Fitting a nanobody to a YlxR domain

A surface that mixes small nonpolar side chains with charged groups and exposed backbone poses a chemical problem: a binder must cover the greasy parts without leaving the polar ones stripped of water and unpaired. The site considered here, on a YlxR domain-containing protein from the Terrabacteria group, was such a surface, assembled from helices, strands and loops.

Target sequence: MGIRTCVACRQEAGKGTLVRVVRDPSGRAAIDPGGHARGRGAYLHRDPSCIEIARKKKALERALKAVVSPEVWVQLGV

Starting nanobody: EVQLVESGGGLVQPGGSLRLSCTASGMIFILSVVGWYRQAPGNQRELAATINTRGKIYYADSVKGRFTISRDKNTVYLQMNSLKPEDTAVYYCHLIDLRGDGPARFYWGQGTQVTVSS

Backbone model:
Amino acid sequence: MGIRTCVACRQEAGKGTLVRVVRDPSGRAAIDPGGHARGRGAYLHRDPSCIEIARKKKALERALKAVVSPEVWVQLGV
Amino acid sequence: EVQLVESGGGLVQPGGSLRLSCTASGMIFILSVVGWYRQAPGNQRELAATINTRGKIYYADSVKGRFTISRDKNTVYLQMNSLKPEDTAVYYCHLIDLRGDGPARFYWGQGTQVTVSS
Repeated sequence: MGIRTCVACRQEAGKGTLVRVVRDPSGRAAIDPGGHARGRGAYLHRDPSCIEIARKKKALERALKAVVSPEVWVQLGV
Repeated sequence: EVQLVESGGGLVQPGGSLRLSCTASGMIFILSVVGWYRQAPGNQRELAATINTRGKIYYADSVKGRFTISRDKNTVYLQMNSLKPEDTAVYYCHLIDLRGDGPARFYWGQGTQVTVSS
């Protein structure tokens, strides 16, 4: 498949090692585990350290230009 | 493959209570993000409650204070108190497997009907 960059650590990885988060049509972020959802996507390592960096630095909000509600972070494991 | 089986749905009067259970084959729930979605007729499926591997819990505003999510090794529960007609929906157990040995996967149960009506 393809190579993507983690928005937290900025390192490249295969898509299978990353979780995709998308902006839905309402401008809200949602996890897209299958990778098939339409829209702007951002990718993160599943490592808690990358997810915590992304949450603290608002990396998903910047990458997706979207609202990231608290349930998204709970679903990502933080 | 992981299979999720819900139980505990039914018909209840407004103000009543129900407890939903969900069991997973071949999965340890405390190592996964688990939760409950619901879908009323004509609506999109919405997240009602979820609990992650660190024990952090989210409730939708529409159920906060009335619903309680909990879990043990292989079962996740949803205690639903003070039920209202607008809680009528099919409730789906949901598991997110974020372990780092392959693609992230969502698993869904078949759903259990909850009907709140006089």

Residues are numbered sequentially along each chain, not by an antibody convention. Every structure and effect described here was computed, and binding was never measured. Each round made replacements in the nanobody and compared the variant with the reference, the best design up to that point. The first reference was the starting nanobody, which could not be placed reliably on the target.

Round 1. R54N was predicted to weaken binding. It exchanged a long, positive CDR2 side chain for a short, neutral amide. Neither design had a dependable pose, so the comparison was uncertain and no lost contact could be identified. The reference kept R54.

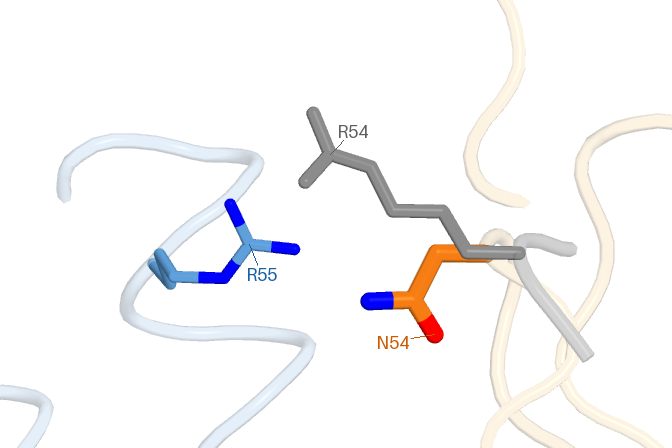
R54N near target R55, with the old binder laid onto the new pose; in close-ups the old side chain is gray, the new one orange and the target blue. The close-ups each come from a single predicted structure, whose polar contacts are dashed; the text counts only contacts that most of the models share.

Round 2. With V33I/T53S/K56I/D101S, predicted binding weakened. The set enlarged a CDR1 side chain, trimmed one in CDR2 and removed a charge from each of CDR2 and CDR3. Docking remained unresolved, leaving no structural explanation, and the set was dropped.

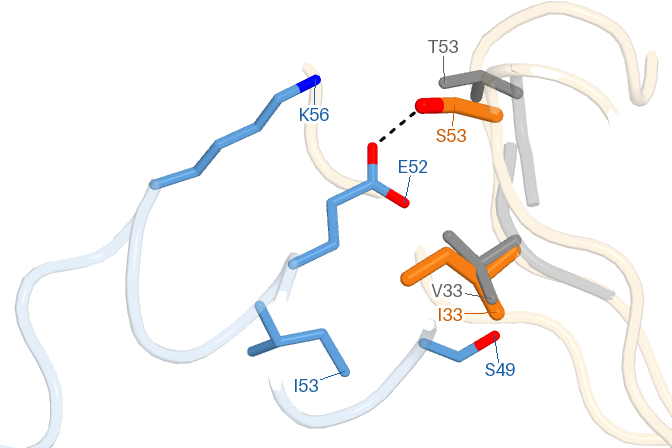
V33I and T53S with target S49, E52, I53 and K56, the old binder laid onto the new pose.

Round 3. T53L/Y58N/R99L was expected to weaken binding. Leucines displaced polar residues in CDR2 and CDR3, while CDR2 lost an aromatic ring. Added hydrophobicity generally helps only where it meets a matching surface, and no such fit could be established. The reference stood.

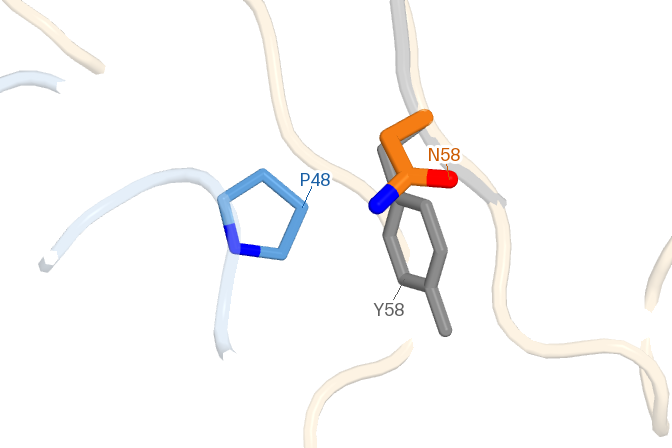
Y58N near target P48, the old binder laid onto the new pose.

Round 4. The single replacement I96K weakened modelled binding and was discarded. It put a charged, flexible side chain in place of a branched hydrocarbon near the start of CDR3. Lysine is costly to bury, but without a credible pose that explanation remained a guess.

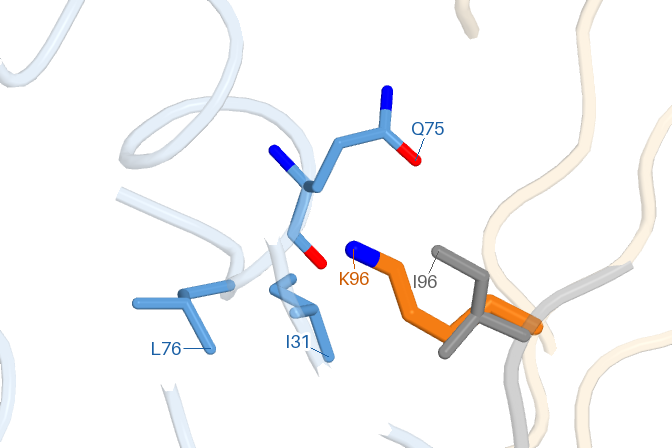
I96K with target I31, Q75 and L76.

Round 5. For V33F/N52Y/A104M/R105F, the prediction was weaker binding. Aromatic rings entered all three CDRs, and a methionine added further bulk to CDR3. These larger surfaces produced no settled complex, and none was kept.

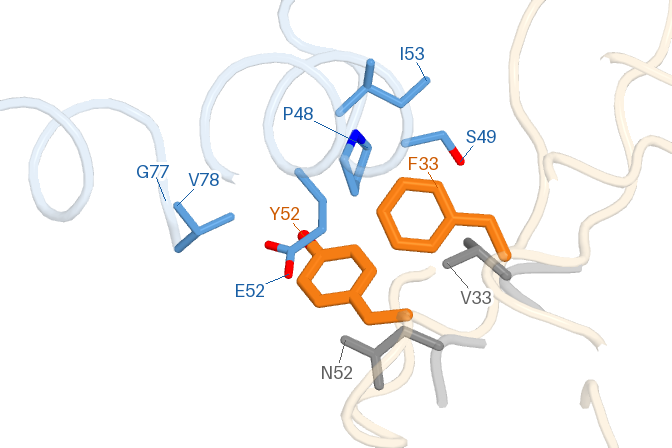
N52Y and V33F with target P48, S49, E52, I53, G77 and V78, the old binder laid onto the new pose.

Round 6. V33L was predicted to weaken binding. Leucine lengthened this CDR1 side chain and moved its branch away from the backbone. With both poses uncertain, the reason was unclear, and the reference retained valine.

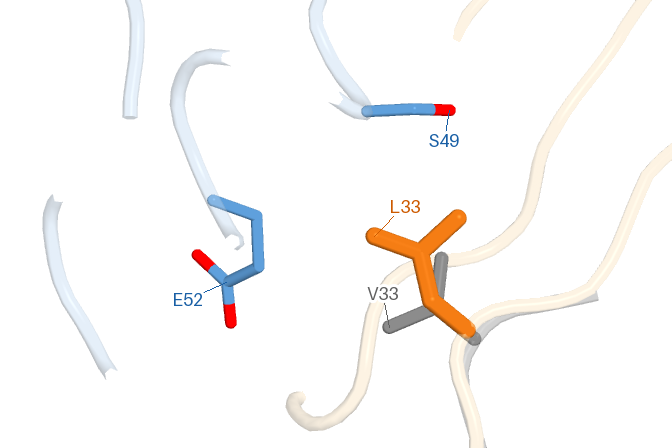
V33L with target S49 and E52, the old binder laid onto the new pose.

Round 7. T53S/L98P/G100S weakened computed binding. Introducing proline and removing glycine both restrict the shapes a loop can adopt, which may have mattered in CDR3. There were no trustworthy contacts against which to check this, and the variant was set aside.

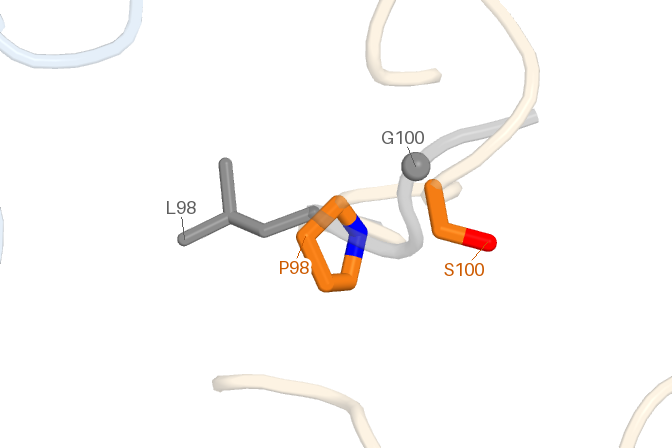
L98P and G100S, the old binder laid onto the new pose, with no target residue close enough to draw.

Round 8. R54Y/Y58F/L98W/G100L gave a prediction of weaker binding. The set made CDR2 less polar and CDR3 bulkier, but the nanobody still had no well-defined position on the target. The starting design remained the reference.

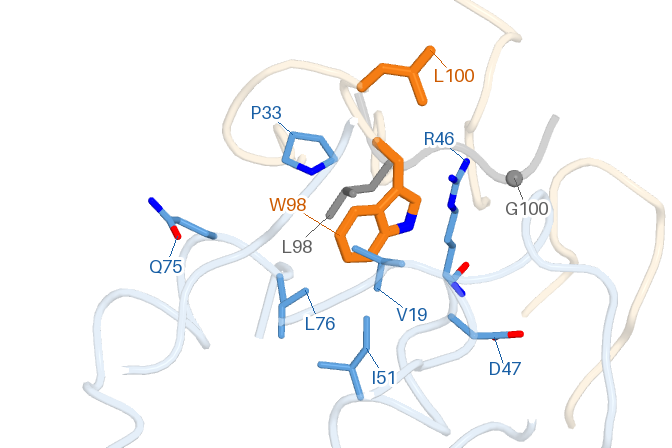
L98W and G100L with target V19, P33, R46, D47, I51, Q75 and L76.

Round 9. Under V33Y/K56D/P103A, binding was expected to weaken. CDR1 gained a ring, a CDR2 charge was reversed and CDR3 lost a stiffening proline. The unresolved pose offered no way to separate their effects, and all were abandoned.

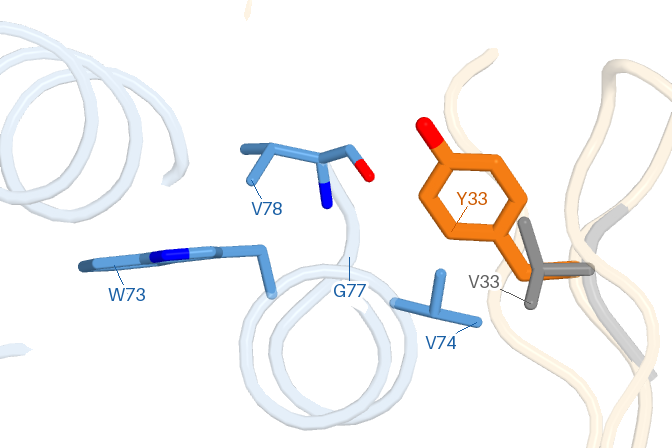
V33Y with target W73, V74, G77 and V78, the old binder laid onto the new pose.

Round 10. F106Q was predicted to strengthen binding greatly. For the first time the nanobody docked convincingly, with Q106 of CDR3 resting against P33 in a target loop. Glutamine is slimmer and more flexible than phenylalanine, and can lay its methylene groups against proline while its amide stays hydrated. Perhaps the ring had obstructed this approach, although the old contacts were unknown. This variant became the reference.

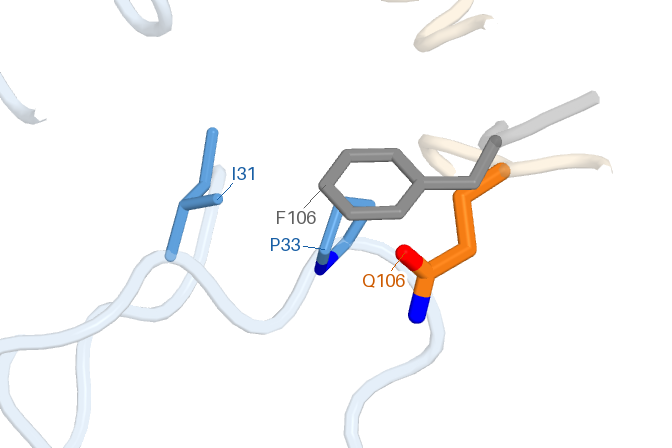
F106Q with target I31 and P33.

Round 11. T50V/Y58D/L98I sharply weakened predicted binding, and the defined pose was lost. In the reference, binder T50 lay against target V74, and binder Y58 covered E71 and V74 on the same helix. Binder L98 nestled among target V19, R46 and L76, with its backbone hydrogen-bonded to R46. An aspartate near E71 could have been repelled, and isoleucine's different branching could have spoiled the leucine's fit. No replacement could be blamed individually, and the reference was kept.

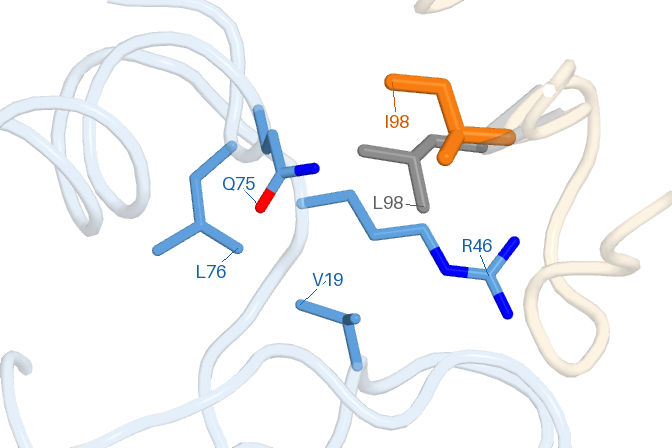
L98I with target V19, R46, Q75 and L76, the variant laid onto the earlier design's pose.

Round 12. T53S/I96L/A104V was predicted to strengthen binding. Binder position 53 made no persistent contact before or after. Binder I96 had touched target I31, P33 and Q75, whereas L96 touched only P33. At binder position 104, alanine had met target P33 and R46, while valine met V19 and P33, a plausible match of nonpolar surfaces. The backbone of binder G102 also gained a hydrogen bond to that of target G16. CDR3 seemed better seated, though credit belonged to the set, which was carried forward whole.

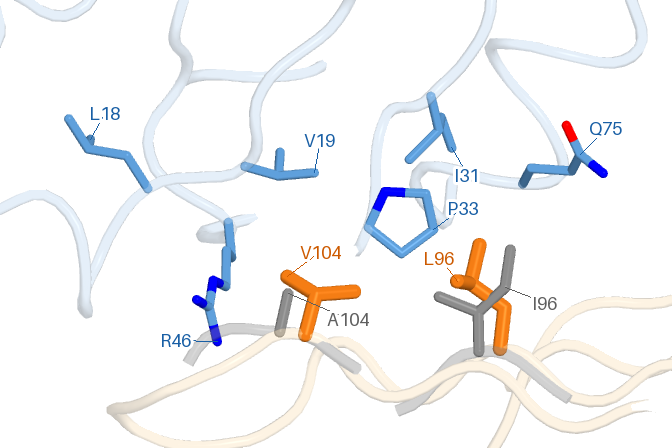
A104V and I96L with target L18, V19, I31, P33, R46 and Q75.

Round 13. V34A left predicted binding essentially unchanged. Neither valine nor alanine at this CDR1 position engaged the target consistently, which fitted the tolerance for a smaller side chain. The replacement was not adopted in this round.

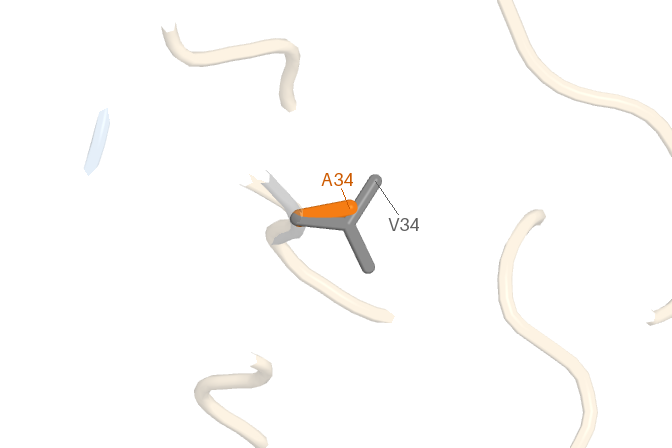
V34A, with no target residue close enough to draw.

Round 14. R54S/L98V/R99M/V104L was modelled to weaken binding severely. Binder L98 had leaned on target L76, but the shorter valine only grazed R46. Binder M99 lost the arginine's faint contact with R46, and position 54 still just brushed target G77. Binder L104 reached target R46 as well as V19 and P33, and binder K56 met target V78. However, hydrogen bonds from binder N52 to the target V78 backbone and from binder G102 to target G16 disappeared. The new packing apparently could not repay these losses, and the reference stayed.

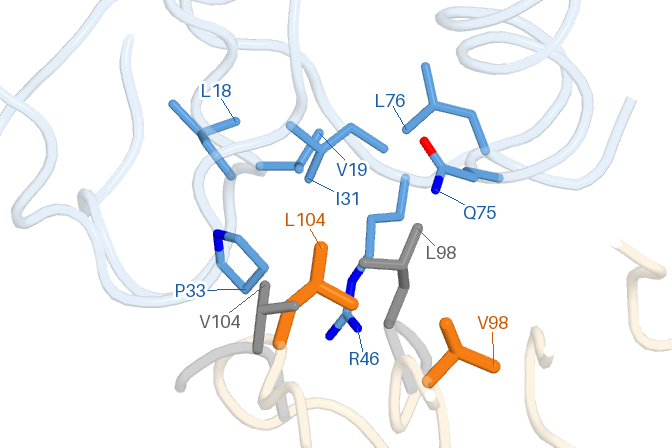
V104L and L98V with target L18, V19, I31, P33, R46, Q75 and L76.

Round 15. I28D made no appreciable difference to computed binding. This CDR1 position had no lasting contact with the target, which probably explained why it accepted a charge. Binder K56 picked up a contact with target V78 without evident benefit, and the reference kept I28.

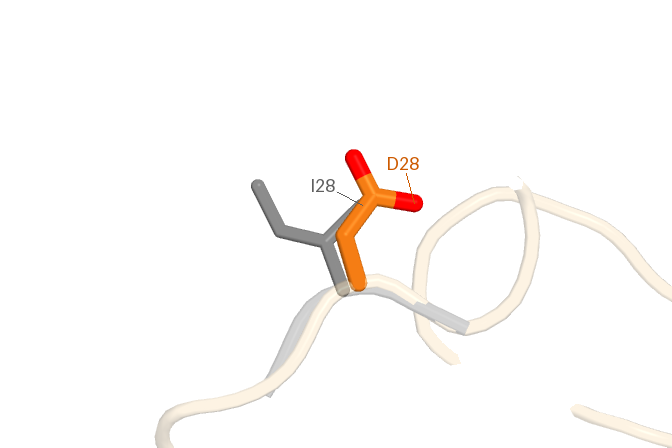
I28D, with no target residue close enough to draw.

Round 16. After V33I/L96A/G102M, predicted binding was much weaker, and no reliable pose remained. In the reference, binder V33 met target Q75, L96 met target P33, and the G102 backbone hydrogen-bonded to target G16 and R46. Alanine may have left a gap, and methionine may have distorted the loop, but the effects were entangled. The set was rejected.

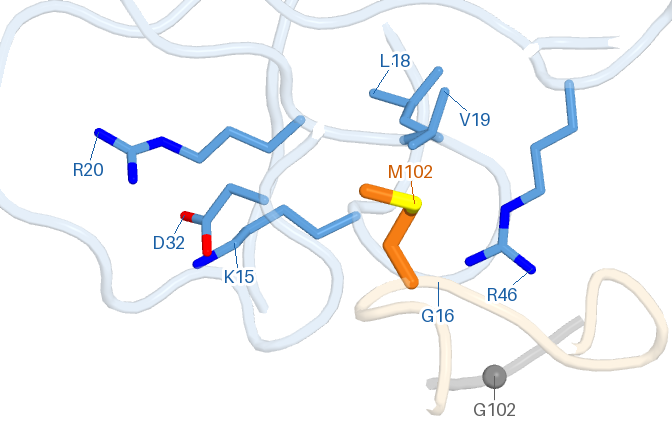
G102M with target K15, G16, L18, V19, R20, D32 and R46, the variant laid onto the earlier design's pose.

Round 17. G102Y alone was predicted to weaken binding greatly. The tyrosine lay against target K15 and G16, but the glycine's backbone hydrogen bonds to G16 and R46 were gone. Binder P103 gained contact with target G34, and binder V104 formed a backbone hydrogen bond with target P33, without making up the deficit. Glycine probably allowed a close approach or backbone shape that a large side chain prevented, consistent with the methionine in round 16. G102 was retained.

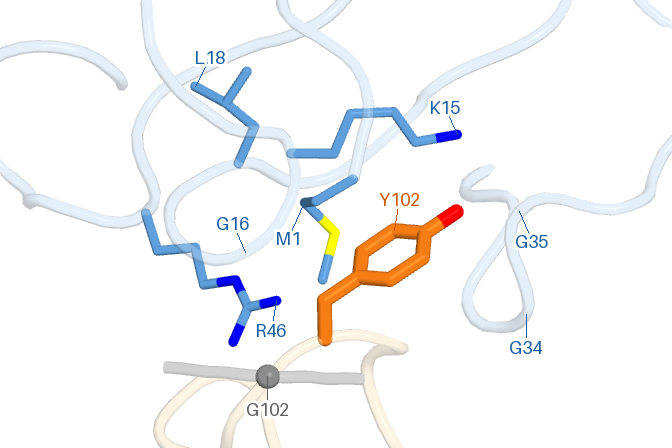
G102Y with target M1, K15, G16, L18, G34, G35 and R46.

Round 18. R54K/Y58R/R99Y/D101N brought a large predicted weakening of binding, and the pose shifted. Binder Y58 had covered target P70, E71 and V74; arginine kept V74 and hydrogen-bonded to the V78 backbone instead. Binder Y99 spread over target R46, D47 and P48, where arginine had only skimmed R46, while K54 and N101 lost their predecessors' glancing contacts. Binder V33 moved from target Q75 to G77, and binder L47 met target V74. Binder N52 gave up its packing and hydrogen bond at V74, bonding to the G77 backbone. The grip on the helix seemed to have slipped, and the reference was unchanged.

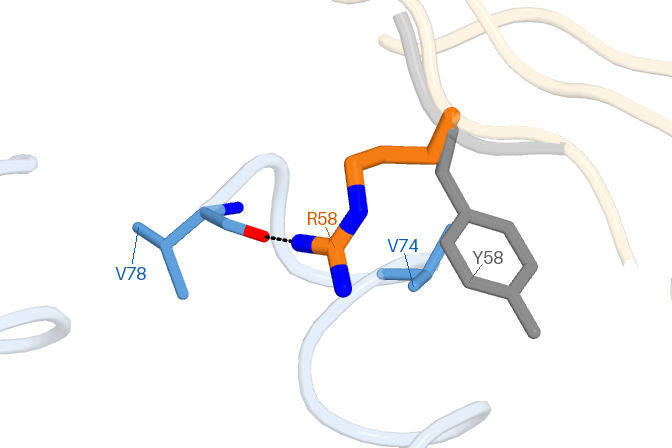
Y58R with target V74 and V78, the old binder laid onto the new pose.

Round 19. F29V/I30R/S32V/V34A was predicted to strengthen binding. None of these CDR1 positions touched the target steadily before or after, so contacts did not explain the gain. An indirect effect on loop shape was possible. V34A had been neutral alone, suggesting that the other replacements or the combination mattered. The whole set was kept.

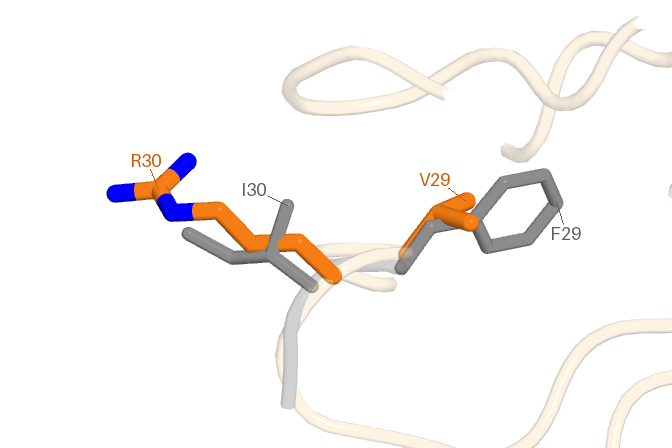
F29V and I30R, with no target residue close enough to draw.

This last variant was the best overall, with a confidently modelled interface and far stronger predicted binding than the start. It carried F29V/I30R/S32V/V34A/T53S/I96L/A104V/F106Q.

Final nanobody: EVQLVESGGGLVQPGGSLRLSCTASGMIVRLVVAGWYRQAPGNQRELAATINSRGKIYYADSVKGRFTISRDKNTVYLQMNSLKPEDTAVYYCHLLDLRGDGPVRQYWGQGTQVTVSS

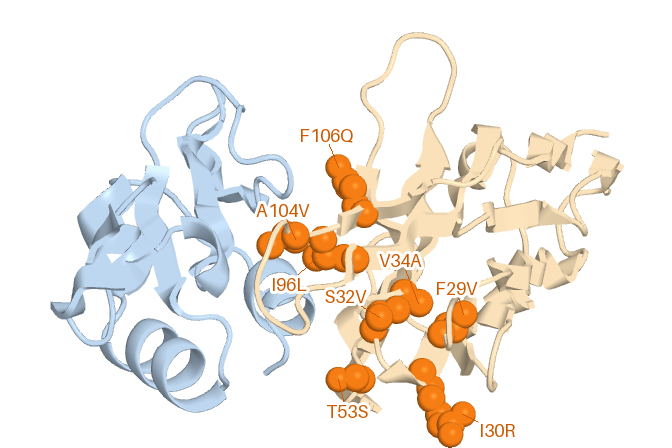
The whole final complex, target pale blue and binder pale orange, with side chains that differ from the start as orange spheres.

The predictions favored a binder that held two neighboring areas of this target. Around target V19, P33 and L76, they favored medium-sized aliphatic side chains from CDR3: L96 on P33, L98 on V19 and L76, and V104 on V19 and P33. Binder position 106, also beside P33, strongly preferred glutamine to phenylalanine. The loop's backbone supplied the polar partners, with binder G100 and G102 hydrogen-bonding to target R46, and G102 to target G16.

Along the target's last helix and tail, the favored design offered an aromatic face, binder Y58, to P70 and E71, with framework L47 also against E71. Compact binder T50 and V33 met target V74 and Q75 respectively, and framework Y37 hydrogen-bonded to Q75. The small amide of binder N52 bonded to the target backbone at V74 and V78 while fitting against V74 and G77.

The clearest thing to avoid was bulk at binder position 102. The predictions also disfavored reshaping or shortening L98, putting a charge at position 58 and enlarging V33, although the evidence came from combined replacements or uncertain poses. Above all, they favored preserving the backbone hydrogen bonds of this pose over trading them for extra side-chain contact.